Fitting a minibinder to a siderophore-interacting protein

How does a binder grip a surface that offers mostly small side chains? This site, on a siderophore-interacting protein C-terminal domain-containing protein, centres on a helix with exposed alanine and threonine and charged residues at one end. Beside it lie partly hydrophobic strands and a loop mixing polar and nonpolar residues. A binder must cover the nonpolar patches while accommodating the polar groups around them.

Target sequence: MYVIASDSTVVSRAAGRVLIAGTEANLDEVRAVVATLGDRARGQIFVEVPDAGHIDPIATPERVTVTWLTRDTRSGEMGTGLACAPGQALGRAIRAWVGEMSTGVSEIDGDDVCVWIGRDVPNDYVLV

Starting binder, 72 residues: SRRYEGLRELFRRARRRGFRFTRRQLQRVIEEFLRFVREQGEEALENRNEEDILRDILERAGMSEHWRRIFQ

Predicted structure:
């Protein structure tokens, strides 16, 4: 069972599906949590970074996908023309992933998701 | 990375033995592992006996009585 390190809600146990989310400030924590995964784990990792130069690959189980979210290539608040603030791209990705997972998911699958979100991610971006 | 091999091995053994970490136990183990690396340096992981390090981490996480169930 994997445990949320933030205020986010986890559906109890990590039987093989995970959502791991962090920024460049959380890379050590993200890598540690990934190291706890079994070979049959499946799910998604989102790591938000300032730019592509901060991408530092993470070795993961075959069925776990890593998506790097560069802030400098993404729009921040609508209408401002600014790039994303820390946590903003991450929050968008988390909400999209949760939306995809909530369509038709059985009651048993609700117990198979482990969510870990880095301590520095603003809580208002977390909807899990 | 070789830094996390000990943590990977701890959880692999636990899974093989049917041991399930509670949410709190997982948080504590991750926290204590990262504290160990921060305080002792990455080199300690390569120069010290892995099982001794993991036992120390489990003790600091409040899980000293679980050592035998995981590593035996």
């Amino acid at each position: 069972m994997y445990v949320i390190a933030s205020d986010s809600t986890v559906v109890s146990r990590a039987a093989g599906r995970v959502l791991i989310a962090g920024t460049e400030a959380n890379l050590d924590e993200v890598r540690a949590v990934v190291a706890t995964l079994g070979d049959r784990a499946r799910g998604q990792i989102f790591v938000e970074v300032p730019d592509a130069g901060h991408i530092d690959p993470i070795a993961t189980p075959e069925r776990v996908t890593v998506t790097w979210l560069t802030r400098d290539t993404r729009s921040g608040e609508m209408g401002t023309g600014l790039a994303c603030a820390p946590g903003q791209a991450l929050g968008r990705a988390i909400r999209a992933w949760v939306g995809e997972m909530s369509t038709g998911v059985s009651e048993i699958d609700g117990d198979d998701v482990c969510v870990w979100i880095g301590r520095d991610v603003p809580n208002d971006y977390v909807l899990v | 990375s070789r830094r996390y091999e000990g943590l990977r091995e701890l959880f692999r053994r636990a899974r093989r033995r049917g041991f399930r970490f509670t949410r709190r136990q997982l948080q504590r183990v991750i926290e204590e592992f990262l504290r160990f690396v921060r305080e002792q340096g990455e080199e300690a992981l390569e120069n010290r006996n892995e099982e001794d390090i993991l036992r120390d981490i489990l003790e600091r996480a409040g899980m000293s009585e679980h050592w035998r169930r995981i590593f035996q």

All structures and effects on binding here are a prediction model's best guesses, and none is measured. Each mutant is made from the current lead, initially the starting binder, and compared with it.

1. Q: What happens when Phe11, which rests on target Thr36 from the binder's first helix, changes to Leu? A: Predicted binding is far weaker, and the model cannot place the mutant confidently. Leucine is still hydrophobic, so the size or flat shape of the ring may matter.

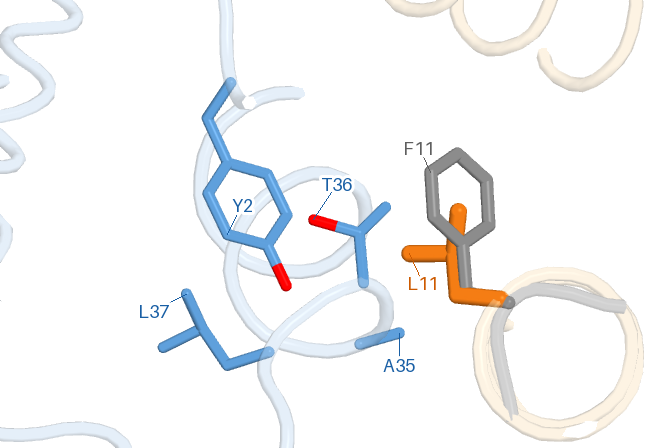
Phe11 to Leu, laid onto the earlier pose near target Tyr2, Ala35, Thr36 and Leu37, with the old side chain gray, the new one orange and target residues blue. These views use one predicted model apiece and draw its polar contacts as dashes; the text goes by what most predictions agree on, which may be fewer bonds.

2. Q: Binder Arg15, in the first helix, hydrogen-bonds to the backbone of target Thr36 and touches Gly38. How does Arg15 to Tyr fare? A: It comes out behind in the prediction. Tyrosine keeps both interactions, but the pose shifts. Binder Arg12 gains a salt bridge with target Asp39, while binder Tyr4 leaves target Ala35 and binder Leu7 leaves Thr36. A rigid ring may reach the backbone only at the expense of packing elsewhere.

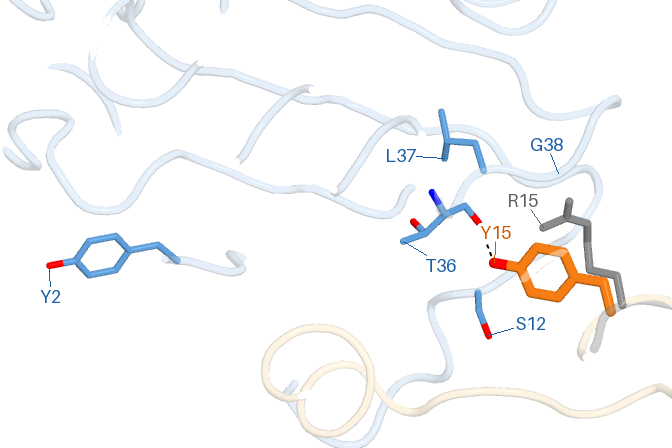
Arg15 to Tyr, with target Thr36, Leu37 and Gly38.

3. Q: What about Arg15 to His, at the same contact with target Thr36 and Gly38? A: Predicted binding is weaker. Histidine makes no lasting contact with the target, probably because it lacks the reach to bond with the backbone.

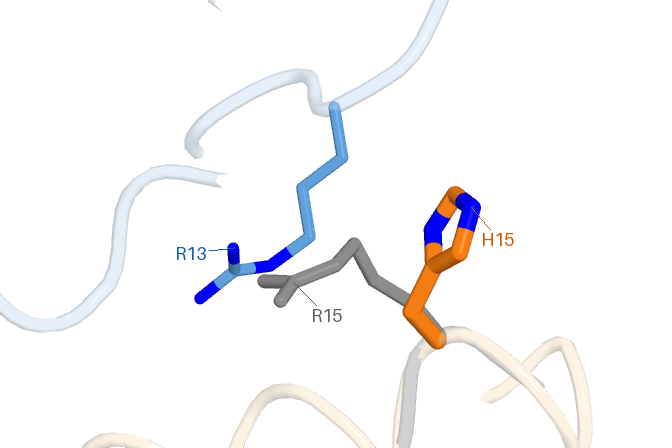
Arg15 to His near target Arg13, with the old binder laid onto the new pose.

4. Q: How does Phe11 to Ile affect the binder's hold on target Thr36? A: The mutant falls behind in the prediction. Isoleucine still touches Thr36, but the binder shifts: its Arg15 loses the backbone hydrogen bond, and its Ile30 trades target Ala32 for Thr36. The phenylalanine ring may help seat the whole helix.

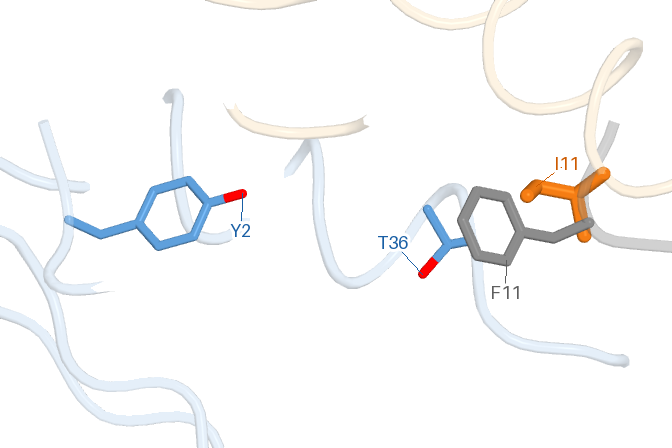
Phe11 to Ile, with target Tyr2 and Thr36.

5. Q: Phe21, in a binder loop, has no consistent target contact. What does Phe21 to Leu do? A: Predicted binding is about the same, so the mutation is not kept. Leu21 lies against target Thr9 and hydrogen-bonds to it through its backbone. Binder Phe11 also reaches target Val11, and binder Arg23 forms a backbone bond with target Asp7. More contacts need not mean stronger predicted binding.

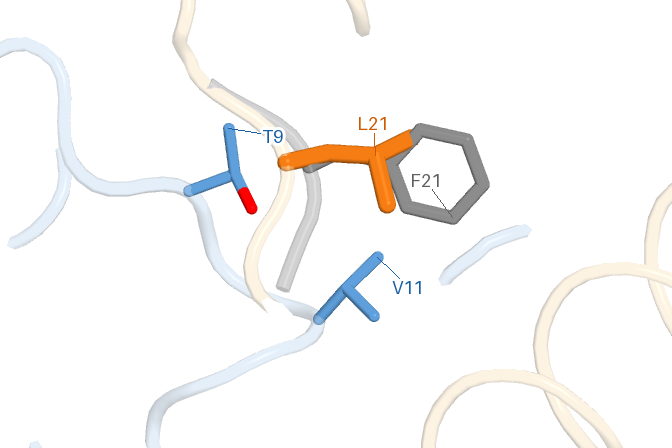
Phe21 to Leu near target Thr9 and Val11, with the old binder laid onto the new pose.

6. Q: What if Phe11 to Tyr adds a hydroxyl to the binder's ring on target Thr36? A: Predicted binding is weaker, and the mutant's placement is uncertain. The hydroxyl may crowd its neighbours or lack a partner. Together with leucine and isoleucine, this suggests a preference for a plain aromatic ring.

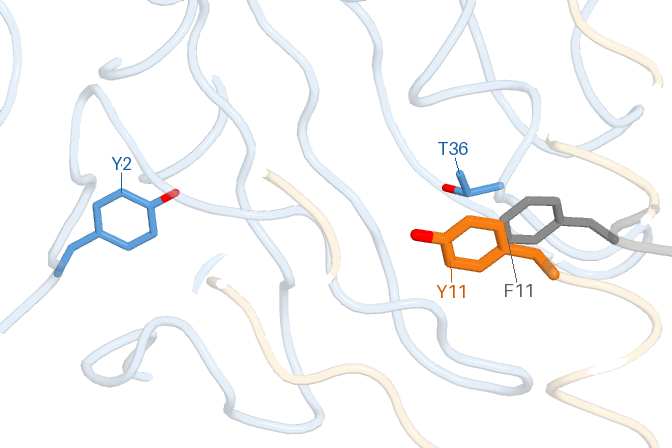
Phe11 to Tyr, with target Tyr2 and Thr36.

7. Q: Arg15 to Gly removes the binder side chain that reaches target Thr36 and Gly38. What follows? A: The mutant comes out behind in the prediction. The position loses steady contact and the pose moves. Glycine has no side chain to donate the hydrogen bond, and it may also loosen the helix.

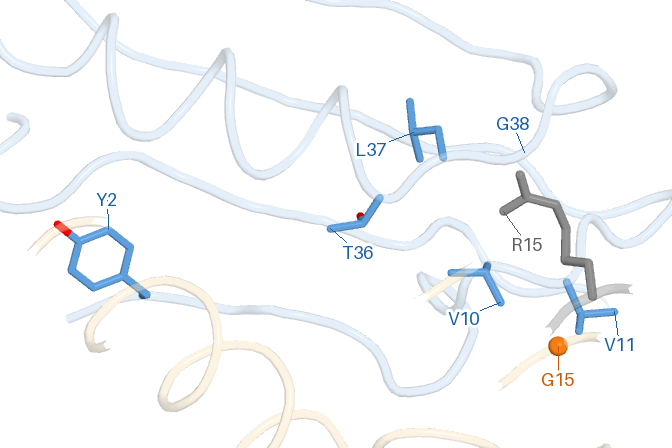
Arg15 to Gly, with target Thr36, Leu37 and Gly38.

8. Q: Arg24, in the binder's second helix, makes no regular contact with the target. How does Arg24 to Gly compare? A: The prediction is essentially level, and the current lead stays. Glycine makes no steady contact either, so this side chain seems to contribute little.

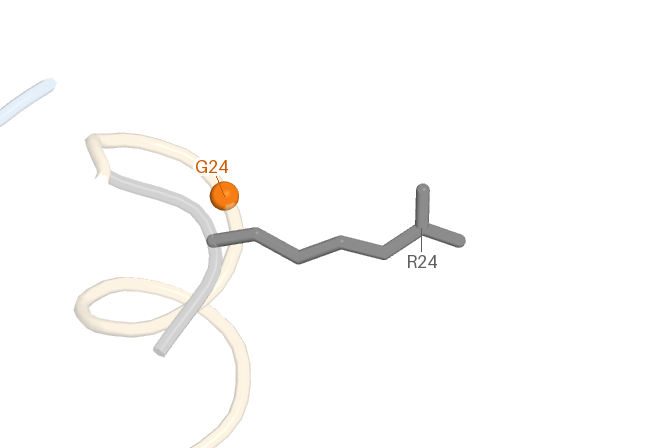
Arg24 to Gly, with no target residue close enough to draw.

9. Q: Binder Ile30 sits against target Ala32 from the second helix. What is the effect of Ile30 to Met? A: Predicted binding is much weaker, with no dependable pose. A compact, branched side chain may fit against the target helix in a way that longer, floppier methionine cannot.

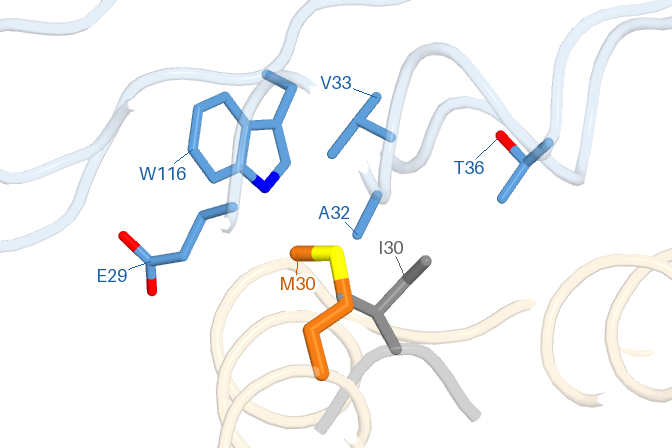
Ile30 to Met, with target Glu29, Ala32, Val33, Thr36 and Trp116.

10. Q: Back in the binder's loop, where Phe21 has no steady target partner, what does Phe21 to Met bring? A: It comes out far behind in the prediction, and the model settles on no convincing arrangement. The contacts do not explain why methionine costs so much when leucine is tolerated.

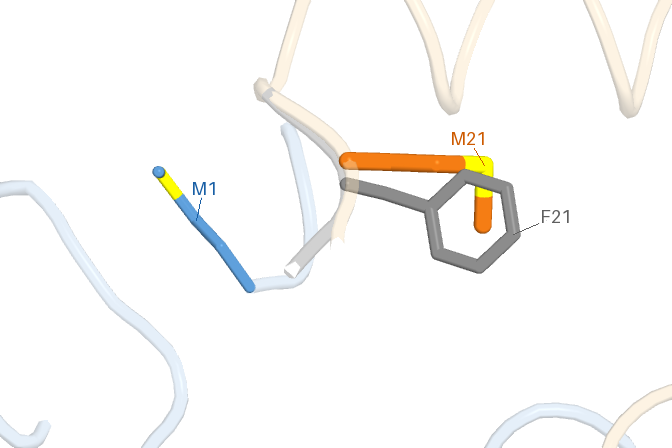
Phe21 to Met, laid onto the earlier pose near target Met1.

11. Q: Arg8, in the binder's first helix, leans on target Ala35. How does Arg8 to Val turn out? A: Predicted binding is far weaker, and no reliable pose emerges. One possibility is that arginine's long stem covers the alanine better. Valine also tends to be less comfortable in a helix.

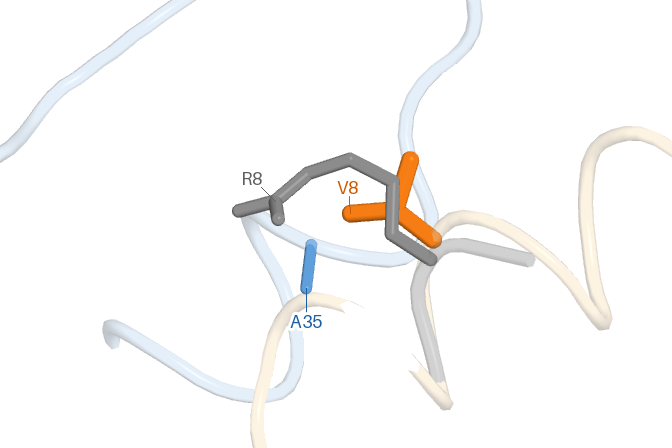
Arg8 to Val, laid onto the earlier pose near target Ala35.

12. Q: Tyr4, early in the binder's first helix, covers target Arg31, Ala32 and Ala35. What does Tyr4 to Glu change? A: The prediction puts the mutant behind. Glutamate forms a salt bridge with Arg31 but loses the alanines, and the pose shifts, bringing binder Ile30 onto target Thr36. The charge pair apparently cannot replace the ring's broad coverage.

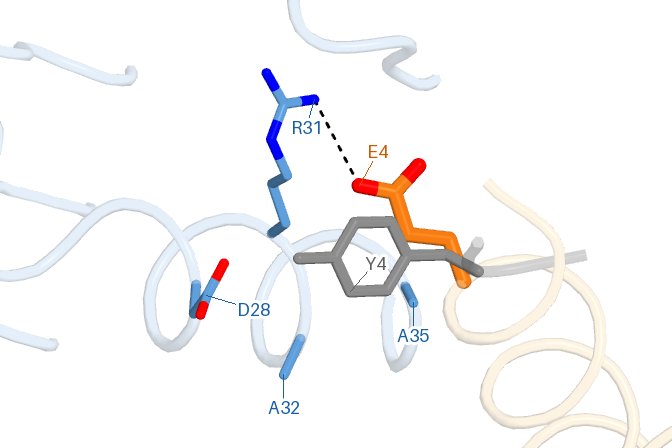
Tyr4 to Glu, with target Asp28, Arg31, Ala32 and Ala35.

13. Q: Binder Leu7, in the first helix, nestles against target Ala32 and Thr36. What comes of Leu7 to Trp? A: Predicted binding is much weaker, and the model is unsure where the binder sits. Tryptophan is probably too bulky for the space between the helices.

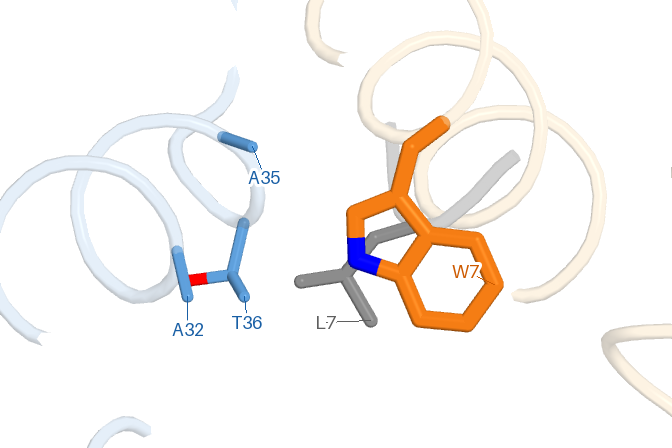
Leu7 to Trp, laid onto the earlier pose near target Ala32, Ala35 and Thr36.

14. Q: Leu26, in the binder's second helix, touches target Thr36. How does Leu26 to Val fare? A: It comes out far ahead in the prediction and becomes the current lead. The pose shifts, and valine meets Trp116 on a target strand. Binder Ile30 gains target Thr36, while binder Tyr4 loses target Ala35. The shorter side chain may let the helix settle more snugly between the target's helix and strands.

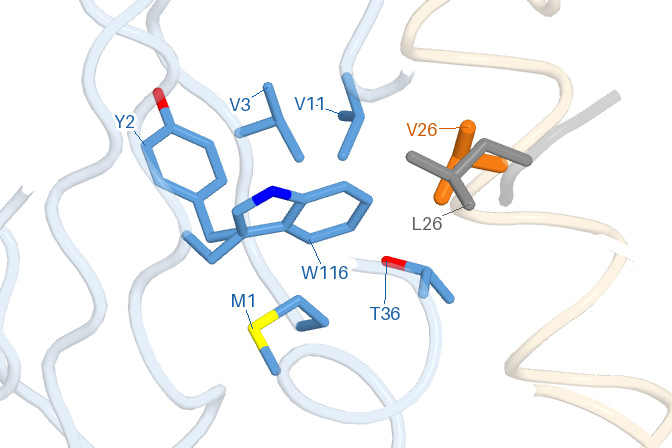
Leu26 to Val, with target Tyr2, Val3, Thr36 and Trp116.

15. Q: In the current lead, binder Arg8 only grazes target Ala35. What does reversing its charge with Arg8 to Glu do? A: Predicted binding is weaker, and the mutation is dropped. The binder adopts a different pose, in which glutamate forms a salt bridge with target Arg95. The new charge may favor a poorer arrangement, although arginine's light contact does not fully explain why both replacements lose ground.

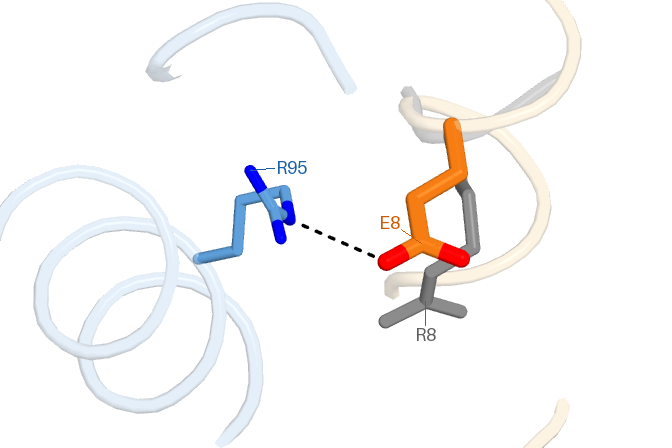
Arg8 to Glu near target Arg95, with the old binder laid onto the new pose.

16. Q: Arg23, in the binder's second helix, lies against target Val3 and Cys114. What happens with Arg23 to Phe? A: Predicted binding is stronger, and this mutant becomes the current lead. The ring keeps both partners and adds target Ala5, Ser8 and Ser12. Nearby, binder Arg20 meets target Val11 and hydrogen-bonds to the Ser12 backbone, while binder Thr22 touches target Thr9. An uncharged ring likely suits this largely nonpolar patch better and helps the adjoining loops meet.

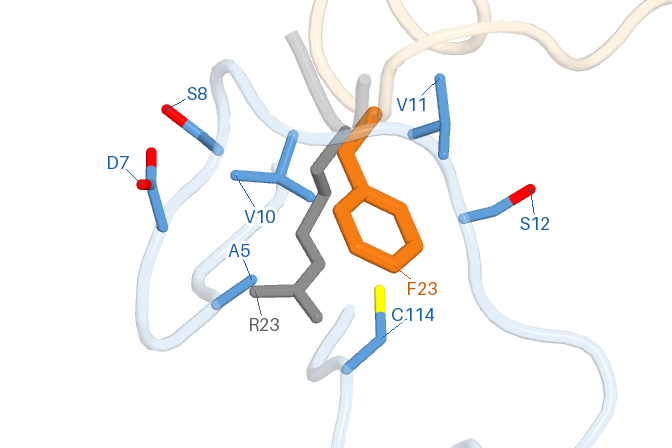
Arg23 to Phe, with target Ala5, Ser8, Ser12 and Cys114.

The best design overall carries Leu26 to Val and Arg23 to Phe. It comes out far ahead of the starting binder in the prediction, with a confidently modelled interface.

Final binder: SRRYEGLRELFRRARRRGFRFTFRQVQRVIEEFLRFVREQGEEALENRNEEDILRDILERAGMSEHWRRIFQ

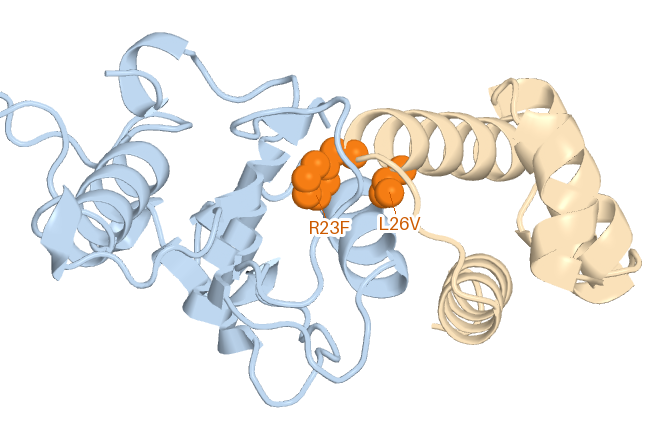
The final complex, with the target pale blue, the binder pale orange and the side chains that differ from the start as orange spheres.

So what does this target want? Along its helix, from Asp28 to Thr36, the predictions favor closely fitted, largely nonpolar binder side chains: a broad ring at Tyr4, a medium aliphatic group at Leu7, a plain aromatic ring at Phe11 and a compact branch at Ile30. Leu34 also contributes contact but is untested. Arginine is preferred at binder position 8, and at position 15, where it reaches the target's Thr36 backbone.

Toward the strands, the predictions favor small, branched Val26 against target Trp116 and aromatic Phe23 beside target Val3 and Cys114. Backbone hydrogen bonds from binder Phe21 and Arg24 to target Ser12 and Ser8 complete the modelled interface. The predictions argue against extra bulk at binder position 7, methionine at 21 or 30, and glutamate at 4 or 8, even when it gains a salt bridge.